Biochemist: A lone lysine stands out at this helical site on antibiotic biosynthesis monooxygenase from Gammaproteobacteria.

The target sequence is MMISVFAVMIAKAGKKQQVLEIARANLNTVRAEQGCHEYRLVEDASDAGAFQKKLGEESFAFIEQWESMVALEAHLTTPHMQAYAKNTKDLLEDSAIYVMQSAD

The starting minibinder is LYEKLKKAAEEIIAEMKELISKVEDEDDLDLYYPYFNEAFEEVAKAGGLNTKEAQLVAYDIYADAFAVLFEIIQARKEELKAKKQ

Co-folded model of the target and the binder:
């Protein structure tokens, strides 16, 4: 069963771009993982109008698709994800991770 | 096993630093992250790091080496930007 993830990263004041650079450096390694179907960085679109709920000025998110829960669990234990966590922990204020499956 | 893996990671980085210094296309620099990941995984497997416990020992070594690689790649990107100007 395909697993979708929306992972919001909330950086400390002034640290968003620093976290983004570390996250960008990890994109190709994550995209090469077995079972990774999508792994993208997103942020608030400019000028989306009144219906937009903002992630925040110091926030961005990952949009992810994993082949299975097993693939997602394997991803979370990789050295490169552990490195991401170690190298960003002092730059992040908070995070919110949503793990989702098809409701179709 | 820790010291051997740490030395191997340092050797991988040293070799990649030399290759990175010769890269002229900024887009090719980001390929060195998955290249490092593959090289490190091969060394870790050869050293017997195939269990979850062994992976925990390896992650600090990986993270420290990644931080060094990140700085090398970012510095080269800045050099290439300066050449375009």
């Amino acid at each position: 069963m395909m697993i979708s993830v929306f992972a919001v990263m909330i950086a400390k004041a002034g640290k968003k771009q620093q976290v983004l650079e570390i996250a960008r450096a990890n994109l190709n390694t994550v995209r090469a993982e077995q079972g990774c179907h999508e792994y993208r960085l997103v942020e608030d679109a400019s000028d989306a109008g009144a219906f937009q709920k903002k992630l925040g000025e110091e926030s961005f998110a990952f949009i992810e698709q994993w082949e299975s829960m097993v693939a997602l669990e394997a991803h979370l234990t990789t050295p490169h994800m552990q490195a991401y966590a170690k190298n960003t922990k002092d730059l992040l204020e908070d995070s919110a991770i949503y793990v989702m499956q098809s409701a179709d | 096993l820790y010291e051997k893996l740490k030395k191997a990671a340092e050797e991988i980085i040293a070799e990649m630093k030399e290759l990175i210094s010769k890269v002229e296309d900024e887009d090719d620099l980001d390929l060195y992250y998955p290249y490092f990941n593959e090289a490190f995984e091969e060394v870790a497997k050869a050293g017997g790091l195939n269990t979850k416990e062994a992976q925990l020992v390896a992650y600090d070594i990986y993270a420290d080496a990644f931080a060094v690689l990140f700085e090398i790649i970012q510095a080269r990107k800045e050099e290439l930007k300066a050449k375009k100007q």

How do they meet?

Structural biologist: On binder helix 3, D60 and D64 form salt bridges with that lysine, target K86. Binder Y62 lies against target P79, H80 and A83, and binder F70 against E21, I22 and A25. Helix 2 reaches target A25, N28, T29 and H80. All structures and binding outcomes here come from computation, not measurement.

Biochemist: What do the binder replacements P34Q and F66W do?

Structural biologist: They give a large predicted gain and become the current lead. On helix 3, F66 only grazes target A25 and N87, whereas the broader tryptophan settles against I22 and A25. On helix 2, Q34 gives up proline's contact with target N28, while binder N37 now hydrogen-bonds to T29. Better hydrophobic coverage is a plausible cause, though neither replacement is tested alone.

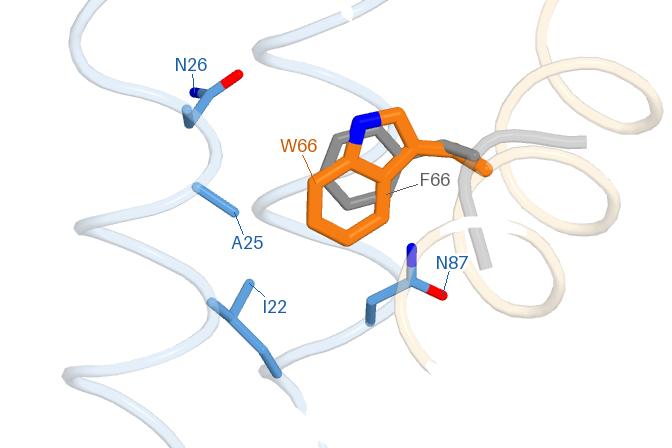
F66W beside target I22, A25, N26 and N87, with the old side chain gray, the new one orange and target residues blue. In every panel, a dashed line is a polar contact in that particular model; the discussion ignores those that don't recur across predictions.

Biochemist: Next, L1F, N50T, Y59N and A67L?

Structural biologist: This mutant ranks better and takes over as the current lead. On helix 3, N59 loses tyrosine's hydrogen bond to the target T77 backbone, but stays against P79 and bonds to Q82, amide to amide. L67 rests on target N87, which alanine scarcely reaches. Loop positions 1 and 50 make no lasting target contact.

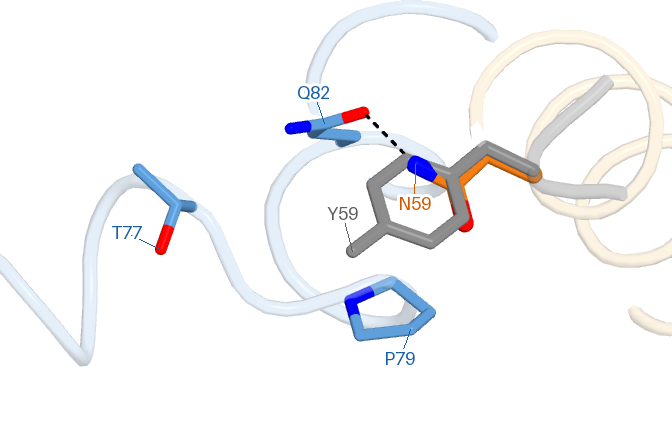
Y59N with target T77, P79 and Q82.

Biochemist: How about Y33L, N37F, Y62F and L67M?

Structural biologist: Predicted affinity falls sharply. L33, F62 and M67 keep their predecessors' partners. F37, on helix 2, trades a hydrogen bond to target T29 for nonpolar contact with T29 and P79, and binder N59 leaves P79. Position 37 may need a polar group.

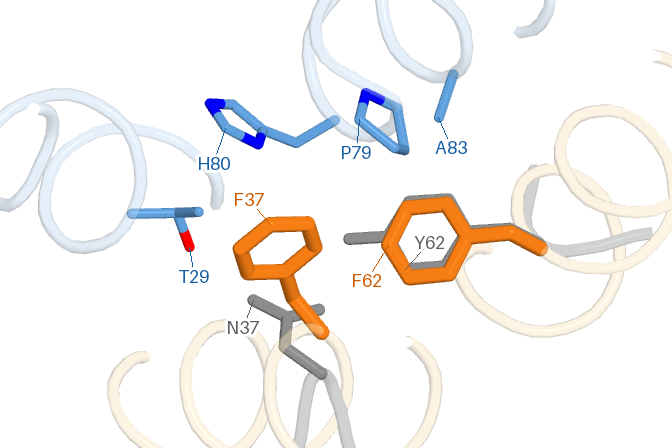
Y62F and N37F with target T29, P79, H80 and A83.

Biochemist: And Y33L with D60P, Y62L and L67Y?

Structural biologist: It ranks far worse, and no reliable binding pose emerges. Proline removes D60's salt bridge to target K86 and may distort helix 3, while leucine replaces the ring over P79, H80 and A83. Either could contribute.

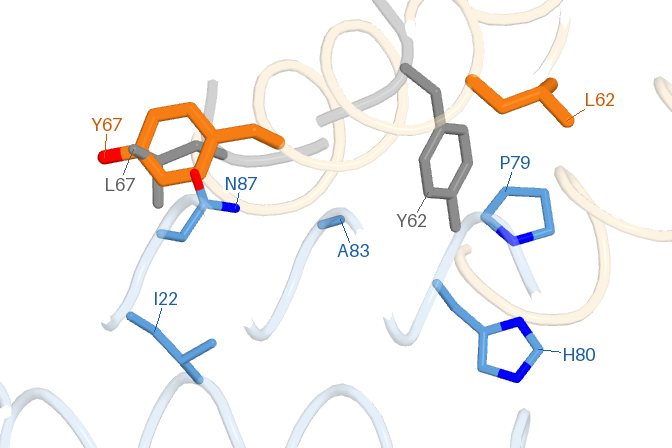
Y62L and L67Y with target I22, P79, H80, A83 and N87.

Biochemist: What about A9L, Y33P, N37E and Y62F?

Structural biologist: The set is predicted to be beneficial and becomes the current lead. E37 leaves target T29 to lie against P79 and H80, hydrogen-bonding to H80's side chain and backbone. Its longer, acidic side chain seems well suited to this. P33 keeps contact with target A25, and nearby binder D30 and Q34 gain backbone hydrogen bonds with N28 and T29. F62 holds P79 and A83 but releases H80; L9, on helix 1, is outside the interface. Since Y62F also appears in a much poorer mutant, its own effect is unclear.

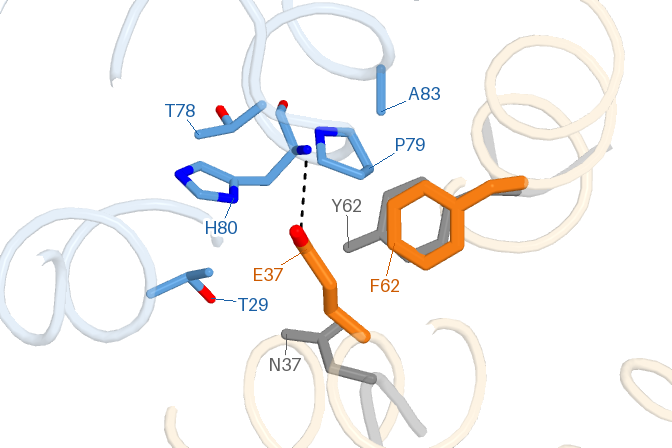
Y62F and N37E with target T29, T78, P79, H80 and A83.

Biochemist: What follows from E41Y and Q55L?

Structural biologist: A predicted loss. Y41 on helix 2 and L55 on helix 3 both press against target P79, where the original residues make little or no contact. The added contacts don't explain the result.

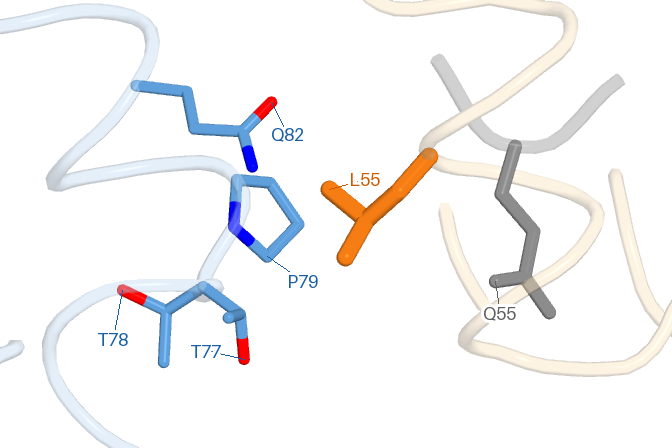
Q55L with target T77, T78, P79 and Q82.

Biochemist: Then L31I, F40W, F62M and L67V?

Structural biologist: That mutant ranks far worse, with its placement uncertain. In the current lead, F40 on helix 2 and F62 both touch target P79, and aromatic rings often pair well with proline. Enlarging one and removing the other may spoil the fit. The branched I31 and V67, replacing leucines at target N28 and N87, also favor helices less.

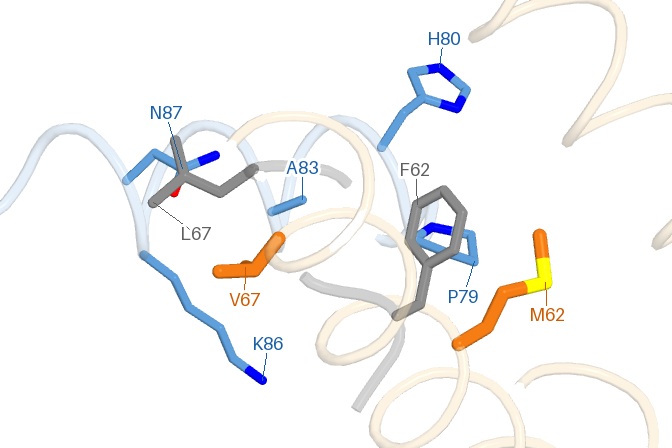
L67V and F62M with target P79, H80, A83, K86 and N87.

Biochemist: How do F62L and D64E fare?

Structural biologist: They are predicted to be strongly deleterious, and the pose is unresolved. Leucine lacks the flat face that F62 offers target P79 and A83. Glutamate keeps the charge, but its extra length may misalign the salt bridge to K86.

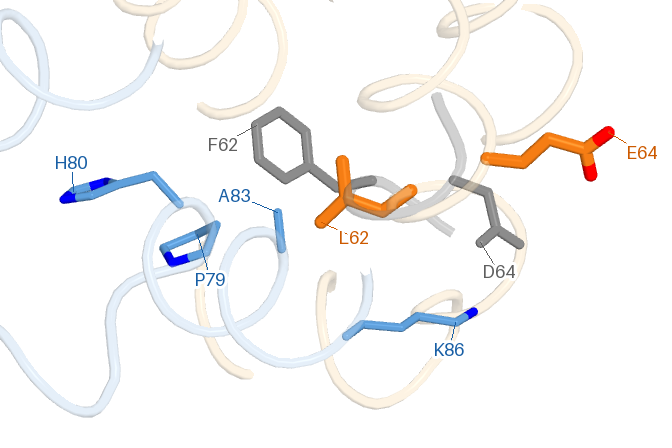
F62L and D64E laid onto the earlier pose, with target P79, H80, A83 and K86.

Biochemist: And F40V with W66N?

Structural biologist: Predicted affinity falls steeply, leaving no dependable pose. Valine shortens the side chain facing target P79, and a small polar amide replaces the tryptophan now covering I22, A25 and A83. Both probably sacrifice hydrophobic burial.

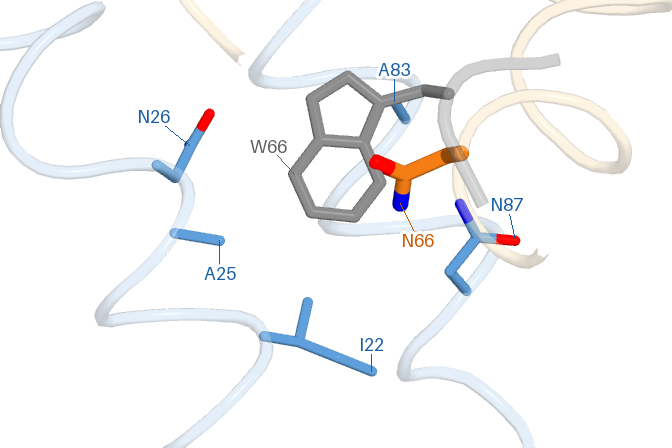
W66N laid onto the earlier pose, with target I22, A25, N26, A83 and N87.

Biochemist: What happens with A63Y and F70H?

Structural biologist: A large predicted loss, with no convincing complex. A63, on helix 3, nestles against target A83 and K86 and has a backbone hydrogen bond with N87, so tyrosine probably lacks room. Histidine offers a smaller, more polar ring to E21, I22 and A25.

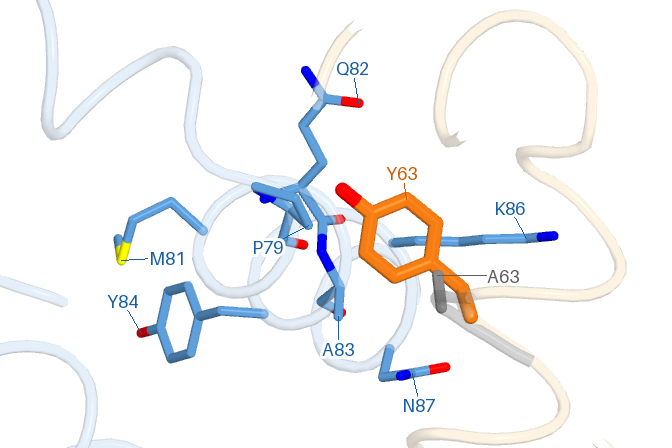
A63Y laid onto the earlier pose, with target P79, M81, Q82, A83, Y84, K86 and N87.

Biochemist: Consider E37D, F40V, A63N and F70L.

Structural biologist: Together they rank far worse, and the docking is uncertain. They shorten the acid reaching target H80, remove rings from P79 and I22, and enlarge the residue beside A83. No single cause can be picked out.

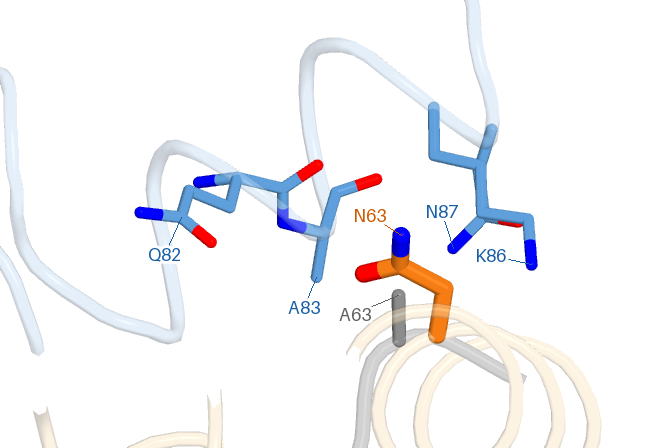
A63N laid onto the earlier pose, with target Q82, A83, K86 and N87.

Biochemist: What about Q34S and E37D?

Structural biologist: Predicted affinity falls. S34 preserves glutamine's contacts with target T29. D37 still hydrogen-bonds to H80, but loses the bond to its backbone and the packing against P79 and H80, touching T29 instead. That suggests glutamate's reach matters as well as its charge.

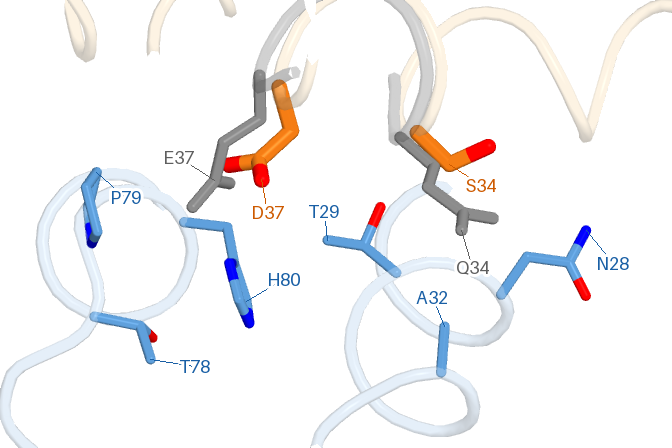
E37D and Q34S with target N28, T29, A32, T78, P79 and H80.

Biochemist: Next come S21A, L31G, T50K and L67A.

Structural biologist: These are predicted to be neutral, and the current lead stays. G31 and A67 now only brush target N28 and N87, while binder positions 21, on helix 1, and 50, in a loop, remain clear of the target. The leucine contacts look dispensable, which also cautions against crediting A67L for the earlier gain.

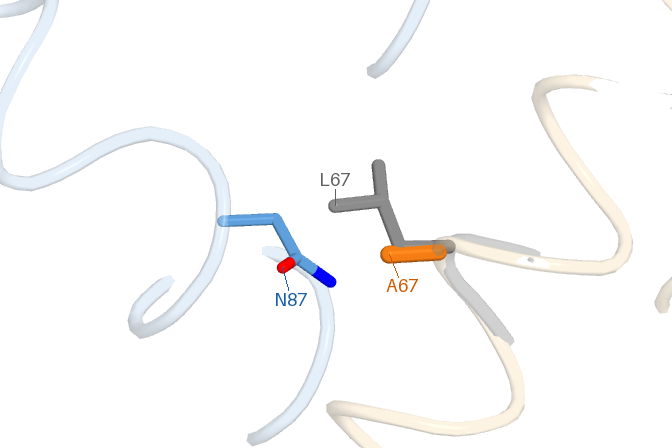
L67A with target N87.

Biochemist: And D30N, P33Q, F62I and D64Y?

Structural biologist: The mutant ranks far worse and cannot be placed with confidence. It removes the ring facing target P79 and A83 and an acid paired with K86, both plausible costs. The helix 2 replacements also alter the residues meeting target N28 and A25.

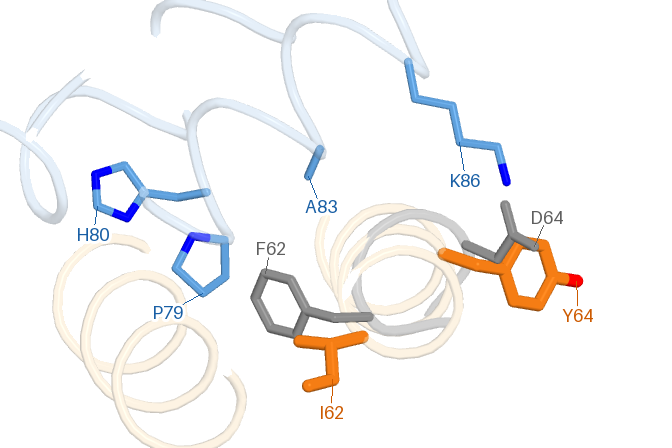
F62I and D64Y laid onto the earlier pose, with target P79, H80, A83 and K86.

Biochemist: How do A63L and F70M do?

Structural biologist: They bring a large predicted loss and no trustworthy pose. Both are hydrophobic, so shape is the likelier issue: leucine may crowd target A83 and K86, and flexible methionine may cover I22 and A25 less well than a ring.

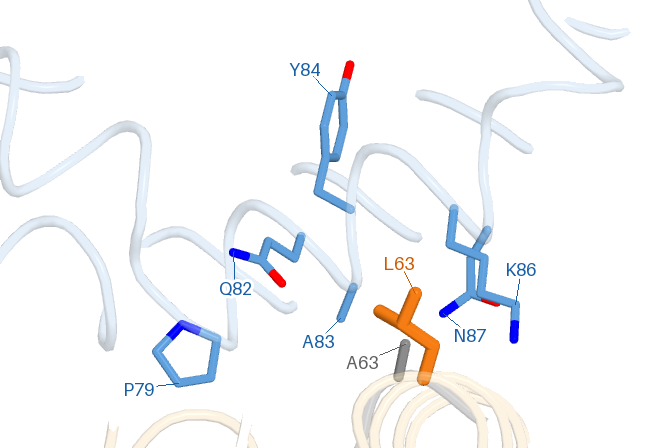
A63L laid onto the earlier pose, with target P79, Q82, A83, Y84, K86 and N87.

Biochemist: What of E41K, D64K, L67N and Q74L?

Structural biologist: Predicted affinity falls sharply. K64 puts a positive charge beside target K86, probably turning attraction into repulsion. On helix 3, L74 touches target E21 but loses glutamine's hydrogen bond to it. N67 still meets N87, and K41 has no stable contact. A new salt bridge from binder K77 to target E21 does not compensate.

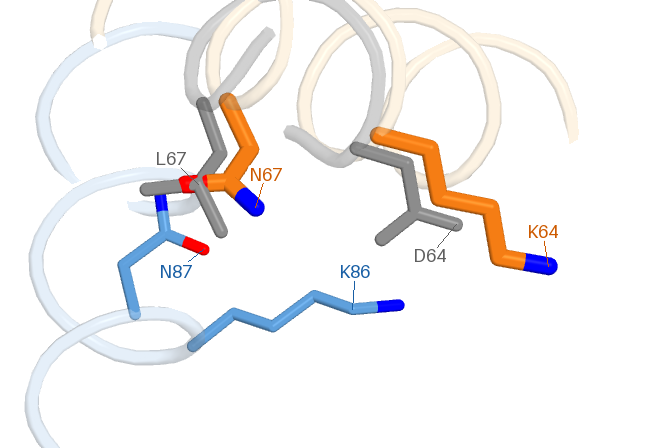
D64K and L67N with target K86 and N87.

Biochemist: And E41K with A63H, D64Q and F70L?

Structural biologist: The combination is predicted to be strongly deleterious, with no settled pose. Glutamine cannot form a salt bridge with target K86, histidine may be too bulky beside A83, and leucine removes the ring over I22 and A25.

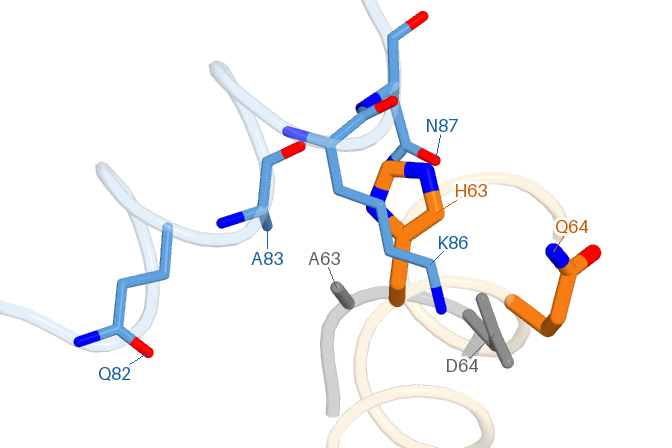
A63H and D64Q laid onto the earlier pose, with target Q82, A83, K86 and N87.

Biochemist: What about F40M, E41A, F62S and D64E?

Structural biologist: It ranks far worse, again without a reliable arrangement. Both rings around target P79 disappear, and serine probably leaves a gap over A83. That obscures any effect of the longer acid facing K86.

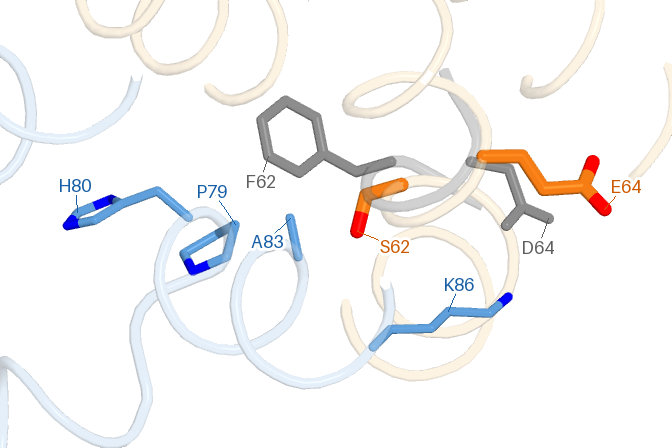
F62S and D64E laid onto the earlier pose, with target P79, H80, A83 and K86.

Biochemist: And D64E with F70M?

Structural biologist: The predicted loss is large and the pose uncertain. The acid facing target K86 lengthens, and the ring against E21, I22 and A25 goes. Each replacement recurs in poorly ranked mutants, but never alone, so either or both could be responsible.

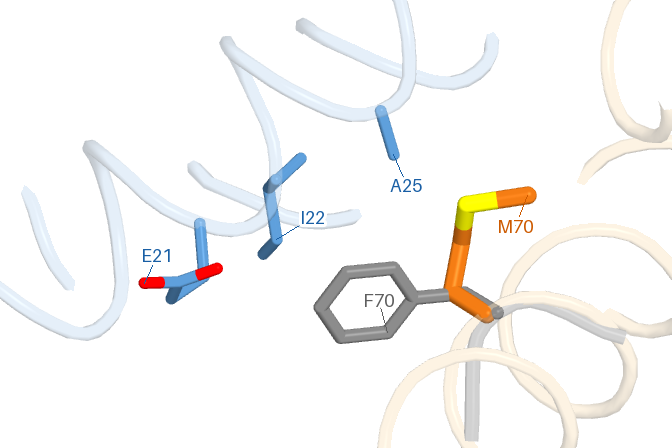
F70M laid onto the earlier pose, with target E21, I22 and A25.

Biochemist: Which design is best overall?

Structural biologist: The current lead, carrying L1F, A9L, Y33P, P34Q, N37E, N50T, Y59N, Y62F, F66W and A67L. It ranks far better than the start, with a confidently predicted interface.

Its sequence is FYEKLKKALEEIIAEMKELISKVEDEDDLDLYPQYFEEAFEEVAKAGGLTTKEAQLVANDIFADAWLVLFEIIQARKEELKAKKQ

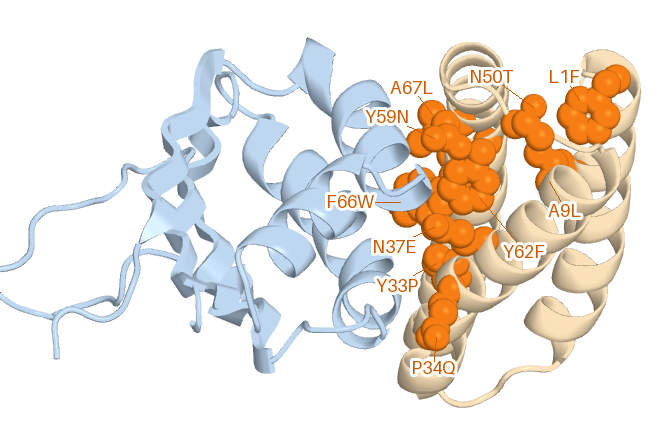
The final complex, target pale blue and binder pale orange, with side chains that differ from the start as orange spheres.

Biochemist: So what does this target want from a binder?

Structural biologist: The predictions favor aromatic cover on two patches: binder W66 and F70 over target I22 and A25, and binder F40 and F62 around target P79, with F62 extending to A83. They favor a small residue at 63, aspartates at 60 and 64 facing target K86, and glutamate at 37 reaching H80. Binder N59 and Q74 add hydrogen bonds to target Q82 and E21, while positions 31 and 67 seem to tolerate small side chains.

They disfavor losing those rings, adding bulk at 63, shortening E37, putting positive charge beside K86, or adding large side chains at 41 and 55 together. Because replacements always come in groups, each preference remains an inference.